The DUF7716 domain-containing protein from Ruminococcus posed a problem of mixed chemistry. The site spanned helices and loops where leucine, methionine and aromatic side chains lay among charged and polar ones, so a binder had to cover greasy surface without stranding a charge or a hydrogen-bonding group. The binder here was a nanobody, numbered sequentially along its chain. All structures, and all gains, losses and ties in binding, were computed rather than measured.

Target sequence: MLKDRILTFEELIKELLSVYNDDGEIVDDGWTVYYKDVKKIKKTTECCISDSIIVTDDDEEVYPSFAVQNDMDSYVTDEIIVDVITEYLMEKSKPTVNQLIDAINYYLENDCFIYVEADDNAYKKPQIVIEKEITDKRVLMKIRKAFSLEIPLGEFVEQTRNIPYIIDVKLTLPEAKRIVKNNELKDYVTVKF

Starting nanobody: QVQLQESGGGLVQAGGSLRLSCAASGTSIILYWMGWYRQAPGKERELVAGINLVNITNYADSVKSRFTISRDNAKNTVYLQMNSLKPEDTAVYYCAAVSVDDSDRLYWGQGTQVTVSS

The two are predicted to dock like this:
């Protein structure tokens, strides 16, 4: 993401939408969106992308110099804004910029994703899949713990010999992708539709 | 703004296959939902397949497992691979696009005829 320039939220959303890869992910991380404190974010609200907020040992938040210079005292992290947009796109095929901004405002106010009634057509739940046999039991242990699977490890080892293996858990797409990322499981576990 | 041109239609026997293409011009389709609709004589135009900005697809129940929509943003083109065609698939097929700027505005191509003979 190009940092330290003034955008509107409309421009920001369109840039984010244009950098999704073929797997439906934005892989660029380590950035944060900064903006002036407002009751509601609008398409015209000014913002910038800069480095992630730094939290000191005393729990103080340190803003990047560009954000400070432009009086930007509110932020939304890369993980949050990408997760909100991605979850919305999983439920609705034809988003507008305003609908995506409404979803962001909803999350910031309620600390949860906005409810979106799914399209009438064939919405698929994400599948969490092991596509190739994993012979390293340490990796299988990590997967079992990461997804909080109740299956005993020995049984999990046996079942995952049958590829593809579907991990049967009730997770949203952002939750599943976050677990894969946070546990460094990208080479072993695929989240697909 | 966006302009759409379909190609690849024609006459095919039942059980056959066709691949439709929709070439877009005037703007990039990267910020567009893209879809295929069809209209048989005397019937309403119906959604056949759609693909959104992050490549999530949906299909009408009548074409599931037989049809595959795909997009190639670098070529500004959307495809519909139609396999195991049935006489009931006979229709004019239309490419459609919806921008993130206005979800109520569909942009349409001119259509391409698909005829499946028994």
């Amino acid at each position: 993401m190009l940092k330290d320039r003034i955008l509107t939220f409309e421009e920001l959303i369109k840039e984010l939408l244009s950098v999704y890869n073929d797997d439906g992910e934005i892989v660029d991380d380590g950035w944060t969106v900064y903006y002036k404190d407002v009751k509601k974010i609008k398409k015209t609200t000014e913002c910038c992308i800069s480095d992630s907020i730094i939290v000191t040992d005393d729990d103080e938040e340190v803003y990047p110099s560009f954000a400070v210079q432009n009086d930007m005292d509110s932020y939304v992290t890369d993980e949050i804004i990408v997760d909100v947009i991605t979850e919305y796109l999983m439920e609705k095929s034809k988003p507008t910029v305003n609908q995506l901004i409404d979803a962001i405002n909803y999350y910031l106010e309620n600390d949860c994703f906005i409810y979106v009634e799914a399209d009438d057509n064939a919405y698929k739940k994400p599948q969490i899949v092991i596509e190739k046999e994993i012979t390293d039991k340490r990796v299988l242990m990590k997967i079992r713990k990461a997804f909080s699977l109740e299956i005993p490890l020995g049984e999990f080892v046996e079942q995952t010999r049958n590829i593809p293996y579907i991990i049967d858990v009730k997770l949203t797409l952002p939750e599943a992708k976050r677990i894969v990322k946070n546990n460094e499981l990208k080479d072993y576990v695929t989240v697909k539709f | 703004q966006v302009q759409l041109q379909e190609s690849g239609g024609g006459l095919v026997q039942a059980g056959g296959s066709l691949r439709l293409s929709c070439a877009a011009s005037g703007t990039s389709i990267i910020l567009y939902w893209m879809g295929w609709y069809r209209q048989a004589p005397g019937k309403e135009r119906e959604l056949v397949a759609g693909i959104n900005l992050v490549n999530i697809t949906n299909y009408a129940d009548s074409v599931k497992s037989r049809f595959t929509i795909s997009r190639d943003n670098a070529k500004n083109t959307v495809y519909l691979q139609m396999n195991s065609l049935k006489p009931e698939d006979t229709a004019v097929y239309y490419c459609a696009a919806v921008s993130v700027d206005d979800s109520d505005r569909l942009y349409w191509g001119q259509g391409t005829q698909v005829t499946v003979s028994s």

The first trial made the replacements Ile30Leu + Val100Ser. Ile30, in the binder's CDR1 loop, had rested on target Ser18, while Val100, in CDR3, had packed against target Val97 and shared a backbone hydrogen bond with it. This variant was expected to bind far more weakly than the starting design, which was kept. The binder shifted, both new residues only grazed the target, and binder Leu31 lost target Lys14. Serine probably offered too little nonpolar surface to hold the backbone pairing in place, although Leu30 may have shared the blame.

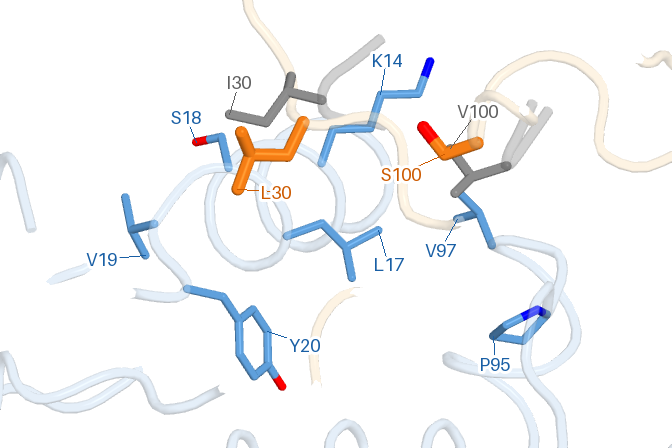
Ile30Leu + Val100Ser near target Lys14, Leu17, Ser18 and Val97, with old side chains gray, new ones orange and target residues blue. Each close-up shows one of several predicted models, with close polar atoms joined by dashes; the text counts only contacts that most of the models share.

Ile30Arg + Val100Ile revisited the same contacts with target Ser18 and Val97. Carrying these replacements, the binder formed a weaker predicted interaction than the starting design. Arg30 hydrogen-bonded to the Ser18 backbone, and Ile100 kept the Val97 pairing while reaching target Leu17 and Thr96, but binder Leu53 lost its hold on Leu17. New contacts in one loop may have come at another's expense.

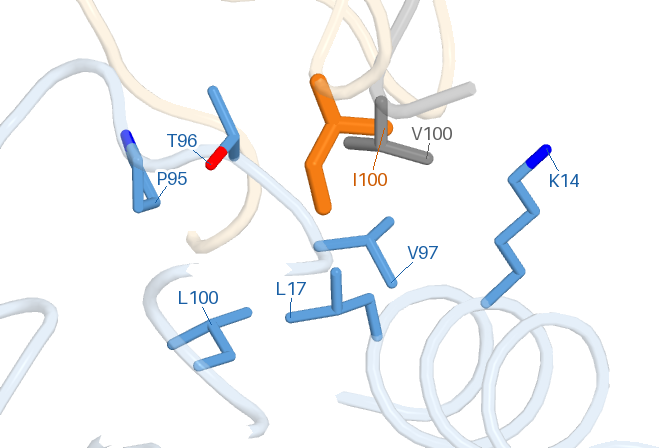
Val100Ile beside target Leu17, Thr96 and Val97.

Next came Leu31Phe + Leu53Asn + Asn55His. Leu31 had lain against target Lys14 and Leu17; in CDR2, Leu53 had also touched Leu17, and Asn55 had brushed target Asp22. Predicted affinity fell steeply, and no reliable binding pose emerged. Enlarging one partner of Leu17 while making the other polar plausibly spoiled that hydrophobic patch.

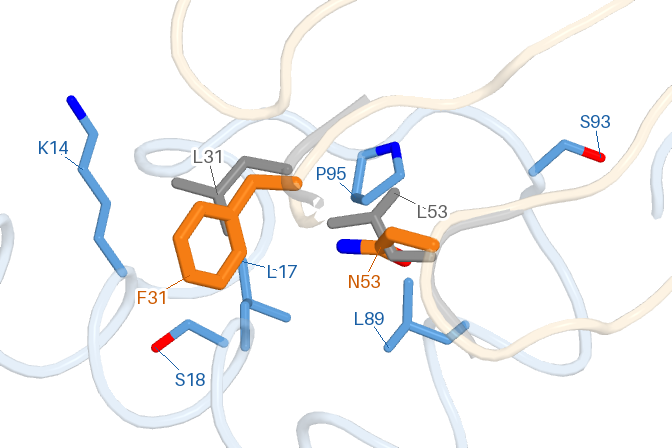
Leu31Phe and Leu53Asn overlaid on the earlier design's pose, near target Lys14, Leu17 and Leu89.

Asn55Tyr + Ile56Met changed neighbouring CDR2 residues, the first barely reaching target Asp22 and the second packed on target Met90. The variant was predicted to bind more strongly and became the best design so far. Tyr55 lay against target Asn21 and Asp22, while Met56 kept Met90 and added target Tyr123 and Phe193. A broad ring could cover loop surface that asparagine had missed, and flexible methionine suits aromatic neighbours, so either may have helped.

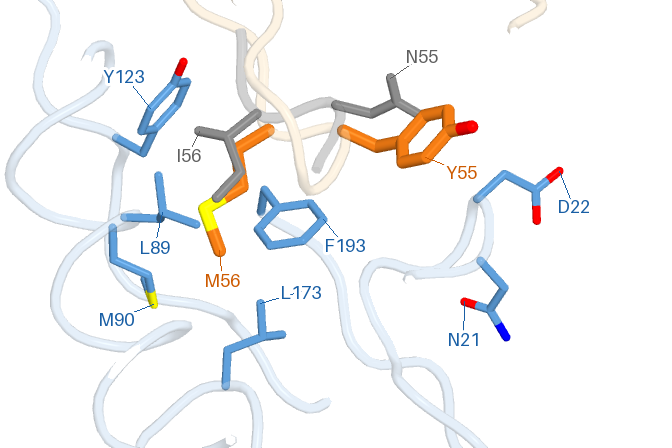
Asn55Tyr + Ile56Met among target Asn21, Asp22, Met90, Tyr123 and Phe193.

In Val54Ile + Ser103Gly, the CDR2 valine had packed on target Tyr20 and Leu89, and the CDR3 serine had skimmed target Lys94 and Thr96. As far as modelled binding went, the pair was beneficial, and it was carried forward. Ile54 kept the same partners, and Gly103 only brushed Thr96. The contacts did not explain the gain, though isoleucine's extra carbon may have filled the hydrophobic space more snugly.

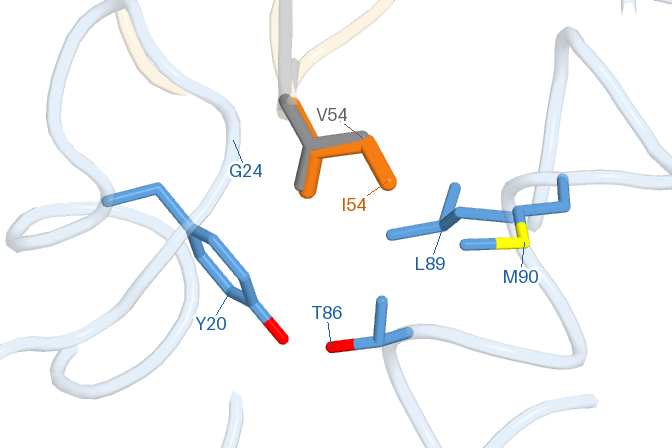
Val54Ile beside target Tyr20, Thr86 and Leu89.

Ile30Gln + Gly50Phe + Leu53Val altered the binder's contacts with target Ser18 and Leu17, along with a CDR2 glycine at the fringe of target Tyr123. For predicted binding, the combination was severely detrimental, and it was dropped. No dependable pose was found. A phenyl ring may not have fitted where glycine had sat, but the other replacements could not be ruled out.

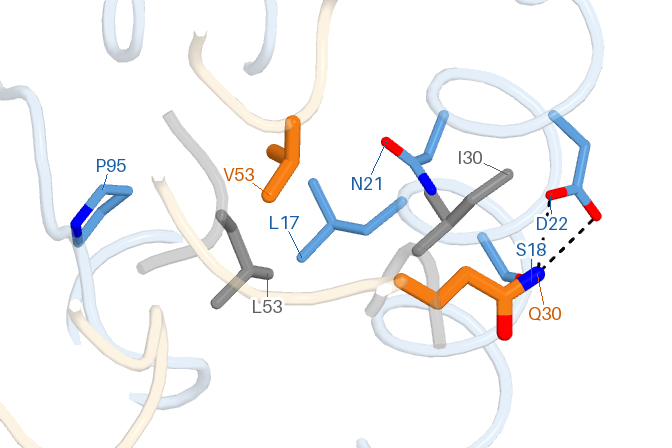
Ile30Gln and Leu53Val near target Leu17 and Ser18.

Thr57Ile + Asn58Phe moved further along CDR2. Thr57 had only grazed target Tyr123, whereas Asn58, in the best design so far, had packed on target Asn121 and Tyr123 and hydrogen-bonded to the Asn121 backbone. One would have expected this variant to bind about as tightly as that design, which stayed in place. Ile57 remained peripheral, and Phe58 rested on Asn121 without the hydrogen bond, suggesting that this bond was dispensable.

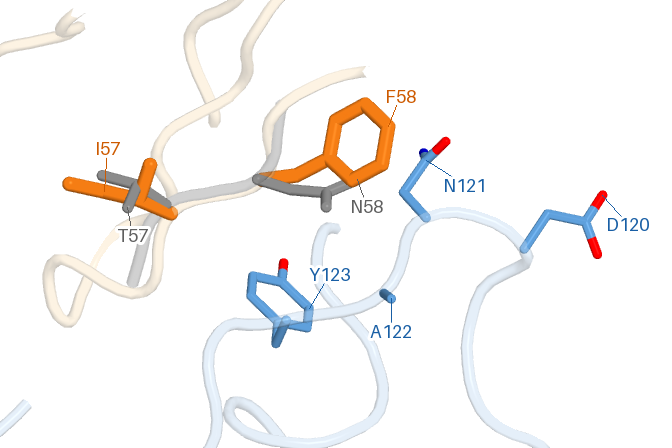
Thr57Ile + Asn58Phe beside target Asn121, Ala122 and Tyr123.

Thr57Met + Asn58Ser replaced the same residues facing target Asn121 and Tyr123. The computed interaction roughly matched that of the best design so far, and the pair was not retained. Met57 hardly touched Tyr123, and Ser58 packed on it alone. With both a large and a small residue tolerated at position 58, asparagine seemed to have contributed little, perhaps because exposed hydrogen bonds compete with water.

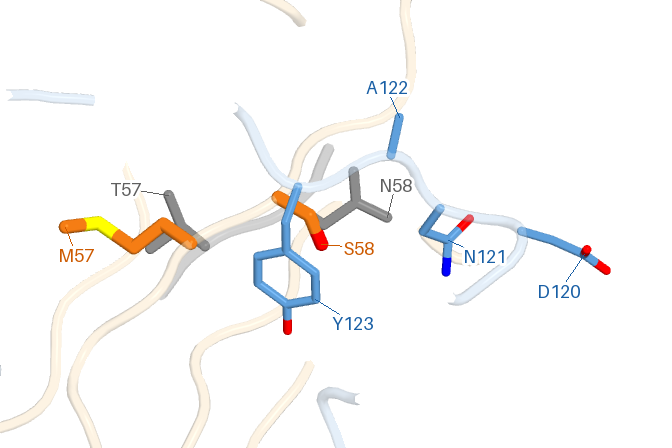
Thr57Met + Asn58Ser near target Asp120, Asn121 and Tyr123.

Leu53Ile + Thr57Gln + Asn58Glu changed those positions again, together with the leucine resting on target Leu17. Predicted affinity improved, and all three replacements entered the best design so far. Ile53 kept Leu17 and Gln57 stayed marginal, but Glu58 found new partners, hydrogen-bonding to target Ser93 and packing on target Ala122. Glutamate's reach and its strength as a hydrogen-bond acceptor offered a likely explanation, though it was never tested alone.

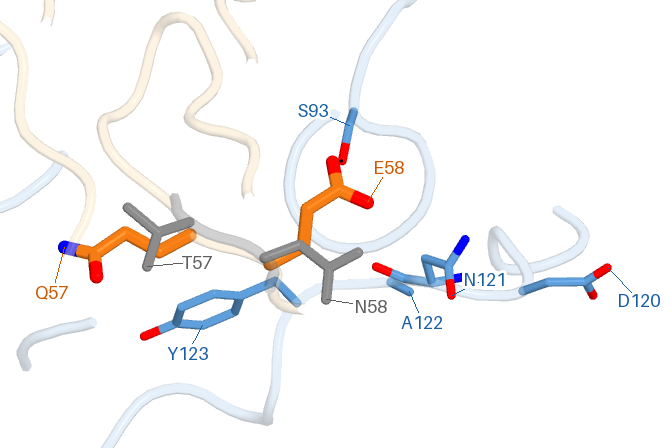
Thr57Gln and Asn58Glu near target Ser93, Ala122 and Tyr123.

Glu58Asp + Gly103Arg shortened the acid bonded to target Ser93 and placed a long, positive side chain where glycine had skimmed target Thr96. The variant was predicted to bind much less strongly than the best design so far and yielded no trustworthy pose. Aspartate may have fallen short of Ser93, or arginine may have been crowded or repelled near target Lys94.

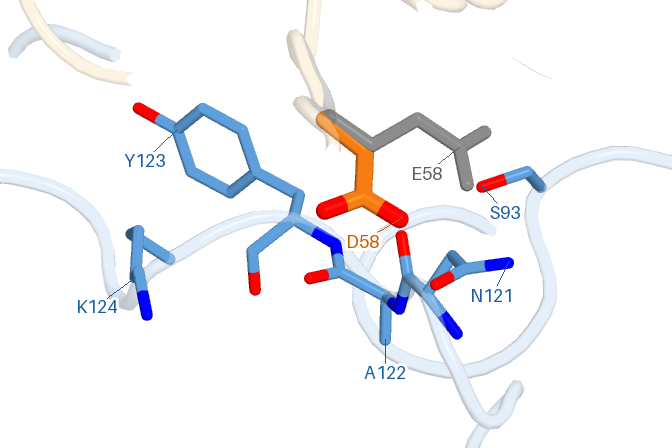
Glu58Asp overlaid on the earlier design's pose, near target Ser93, Asn121 and Ala122.

Ile30Val + Asp101Trp trimmed the residue on target Ser18 and replaced a CDR3 aspartate that had formed a salt bridge with target Lys14 while lying near the like charge of target Glu10. In the model, this pair was detrimental to binding and was set aside. Val30 still touched Ser18, and Trp101 packed on Lys14. Relief from repulsion and added packing apparently did not repay the lost salt bridge, although the smaller valine might also have cost something.

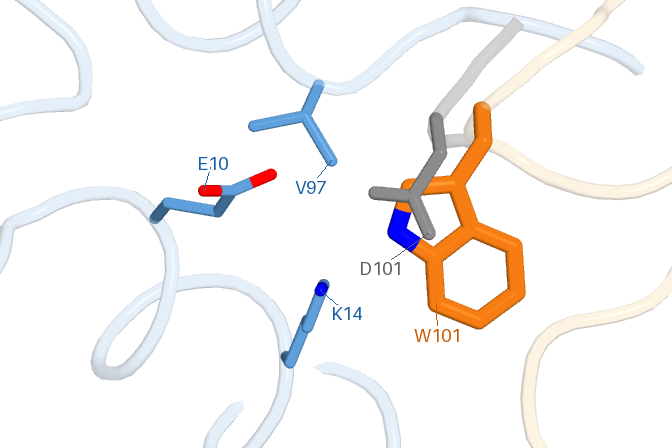
Asp101Trp beside target Glu10, Lys14 and Val97.

Trp33Asp + Asn52His + Glu58Asn changed the binder residues gathered around target Ser93. Trp33, in CDR1, had covered Ser93 and target Lys94; Asn52, in CDR2, had touched Ser93 and hydrogen-bonded to the target's Leu89 backbone; and Glu58 had bonded to Ser93. The predicted effect was heavily detrimental, with no credible pose. Since asparagine at 58 had served in earlier designs, losing the broad tryptophan ring or the compact Asn52 amide was the likelier cause.

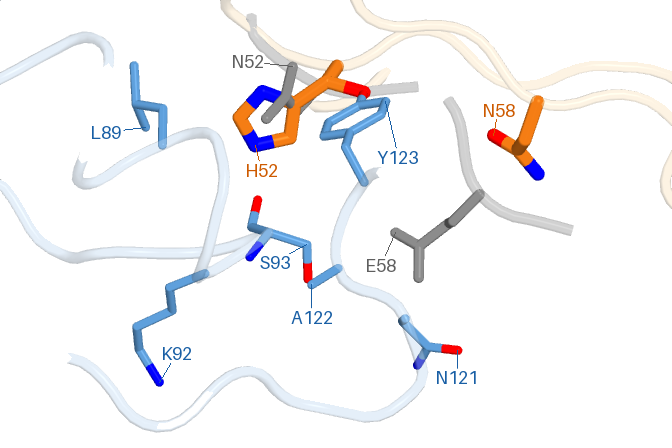
Asn52His and Glu58Asn near target Leu89, Ser93 and Asn121.

Ile54Arg + Glu58Ile also removed the Ser93-bonded glutamate, along with an isoleucine that by then nestled among target Tyr20, Thr86, Leu89 and Phe193. The variant was expected to bind far more weakly than the best design so far. Arg54 gained a hydrogen bond to the target's Gly24 backbone, but lost Phe193 and approached positively charged target Lys177. Ile58 packed on target Asn121 and Tyr123 without bonding to Ser93. A positive charge in a largely hydrophobic niche probably added to the cost of that lost bond.

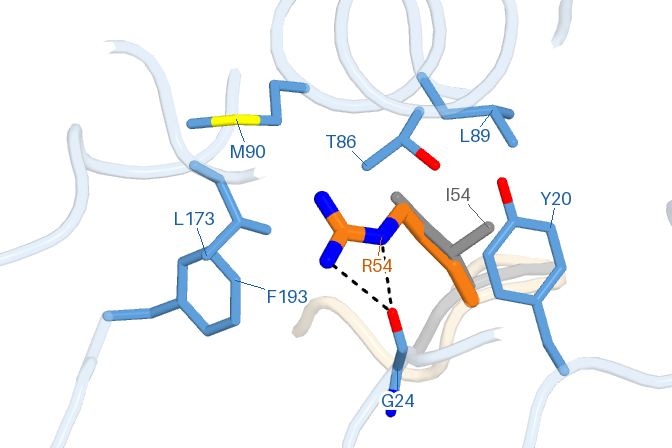
Ile54Arg among target Tyr20, Gly24, Thr86, Leu89 and Phe193.

Leu31Ile + Asn52Gln + Asp101Lys reshaped the leucine on target Lys14 and Leu17, lengthened the amide bonded to target Leu89, and reversed the charge paired with Lys14. The modelled interaction was much weaker than that of the best design so far, and the pose was unresolved. Lysine facing lysine could have turned attraction into repulsion, and glutamine may have overshot its backbone partner.

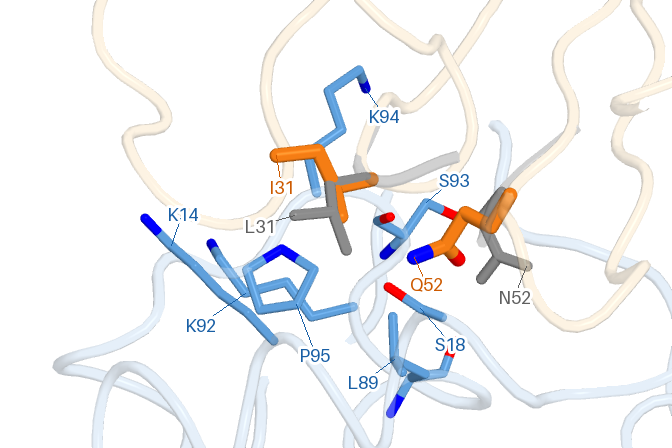
Leu31Ile and Asn52Gln overlaid on the earlier design's pose, near target Lys14, Leu89 and Ser93.

In Leu31Tyr + Tyr55His, the leucine had spanned target Lys14 and Leu17, and the tyrosine had covered target Asn21 and Asp22. Computed affinity worsened, so neither replacement was kept. Tyr31 held only Lys14, and His55 only Asp22. The rigid ring at 31 seemed a poor match for Leu17, while the smaller ring at 55 covered less of the target loop.

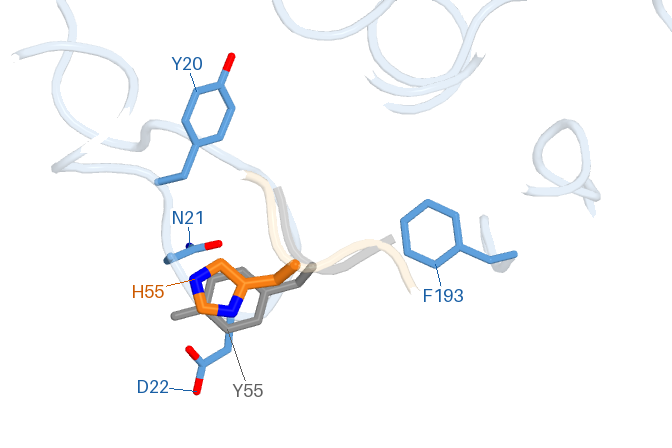
Tyr55His beside target Tyr20, Asn21 and Asp22.

Ile30Ala + Glu58Asp + Val100Tyr altered the binder's contacts with target Ser18, Ser93 and Val97, respectively. The variant was predicted to bind far less strongly than the best design so far. Ala30 made no lasting contact, and Asp58 rested on target Asn121 instead of bonding to Ser93. Tyr100 reached target Leu17, Lys94 and Pro95 and bonded to the Ser93 backbone, but abandoned Val97. Binder Leu31, Ile53 and Asp101 also gained packing, yet these additions apparently could not make up for the lost contacts.

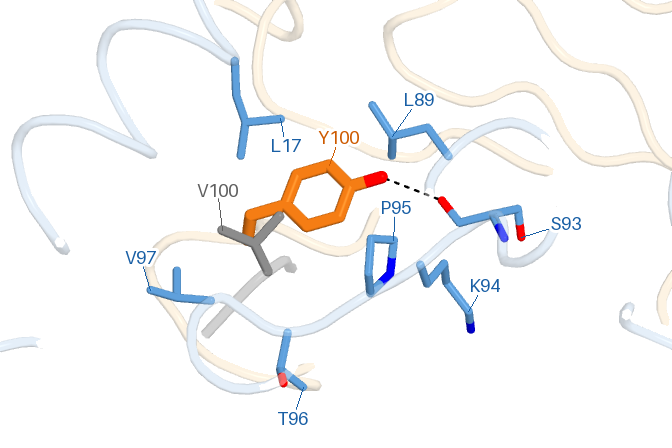
Val100Tyr among target Leu17, Ser93, Lys94, Pro95 and Val97.

The best design overall carried Leu53Ile + Val54Ile + Asn55Tyr + Ile56Met + Thr57Gln + Asn58Glu + Ser103Gly. It was predicted to bind far better than the starting nanobody, with a confidently modelled interface.

Final nanobody: QVQLQESGGGLVQAGGSLRLSCAASGTSIILYWMGWYRQAPGKERELVAGINIIYMQEYADSVKSRFTISRDNAKNTVYLQMNSLKPEDTAVYYCAAVSVDDGDRLYWGQGTQVTVSS

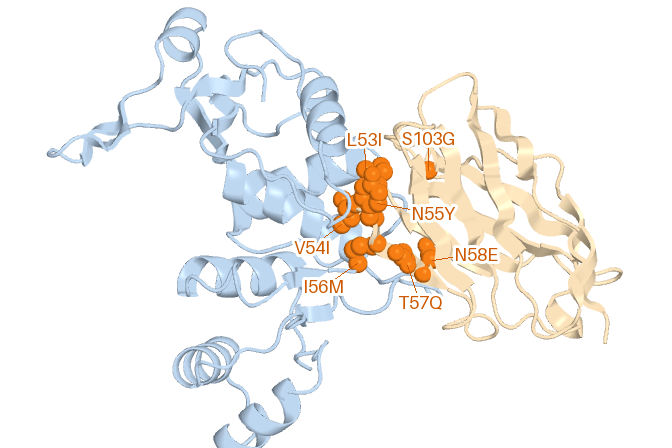
The final complex, with the target pale blue, the binder pale orange and side chains that differ from the start shown as orange spheres.

For this target, the predictions favored a mostly hydrophobic CDR2: a leucine or isoleucine at 53 against target Leu17, isoleucine at 54 between target Tyr20 and Leu89, tyrosine at 55 over target Asn21 and Asp22, and methionine at 56 reaching target Met90, Tyr123 and Phe193. Binder Asn52 and Glu58 flanked this patch with hydrogen bonds to the target's Leu89 backbone and Ser93, while position 57 tolerated varied side chains. Elsewhere, the favored designs kept Ile30 and Leu31 on the target helix bearing Lys14 and Leu17, Trp33 and Val98 on target Lys94, Val100 paired with target Val97, and Asp101 opposite Lys14.

The predictions argued against aromatic rings at 31, a positive charge at 54, shortening Glu58 to aspartate, losing the acid at 101, and changing the size of Val100. Because replacements always came in groups, each preference remained an inference, but extra contacts repeatedly failed to pay when they displaced established ones.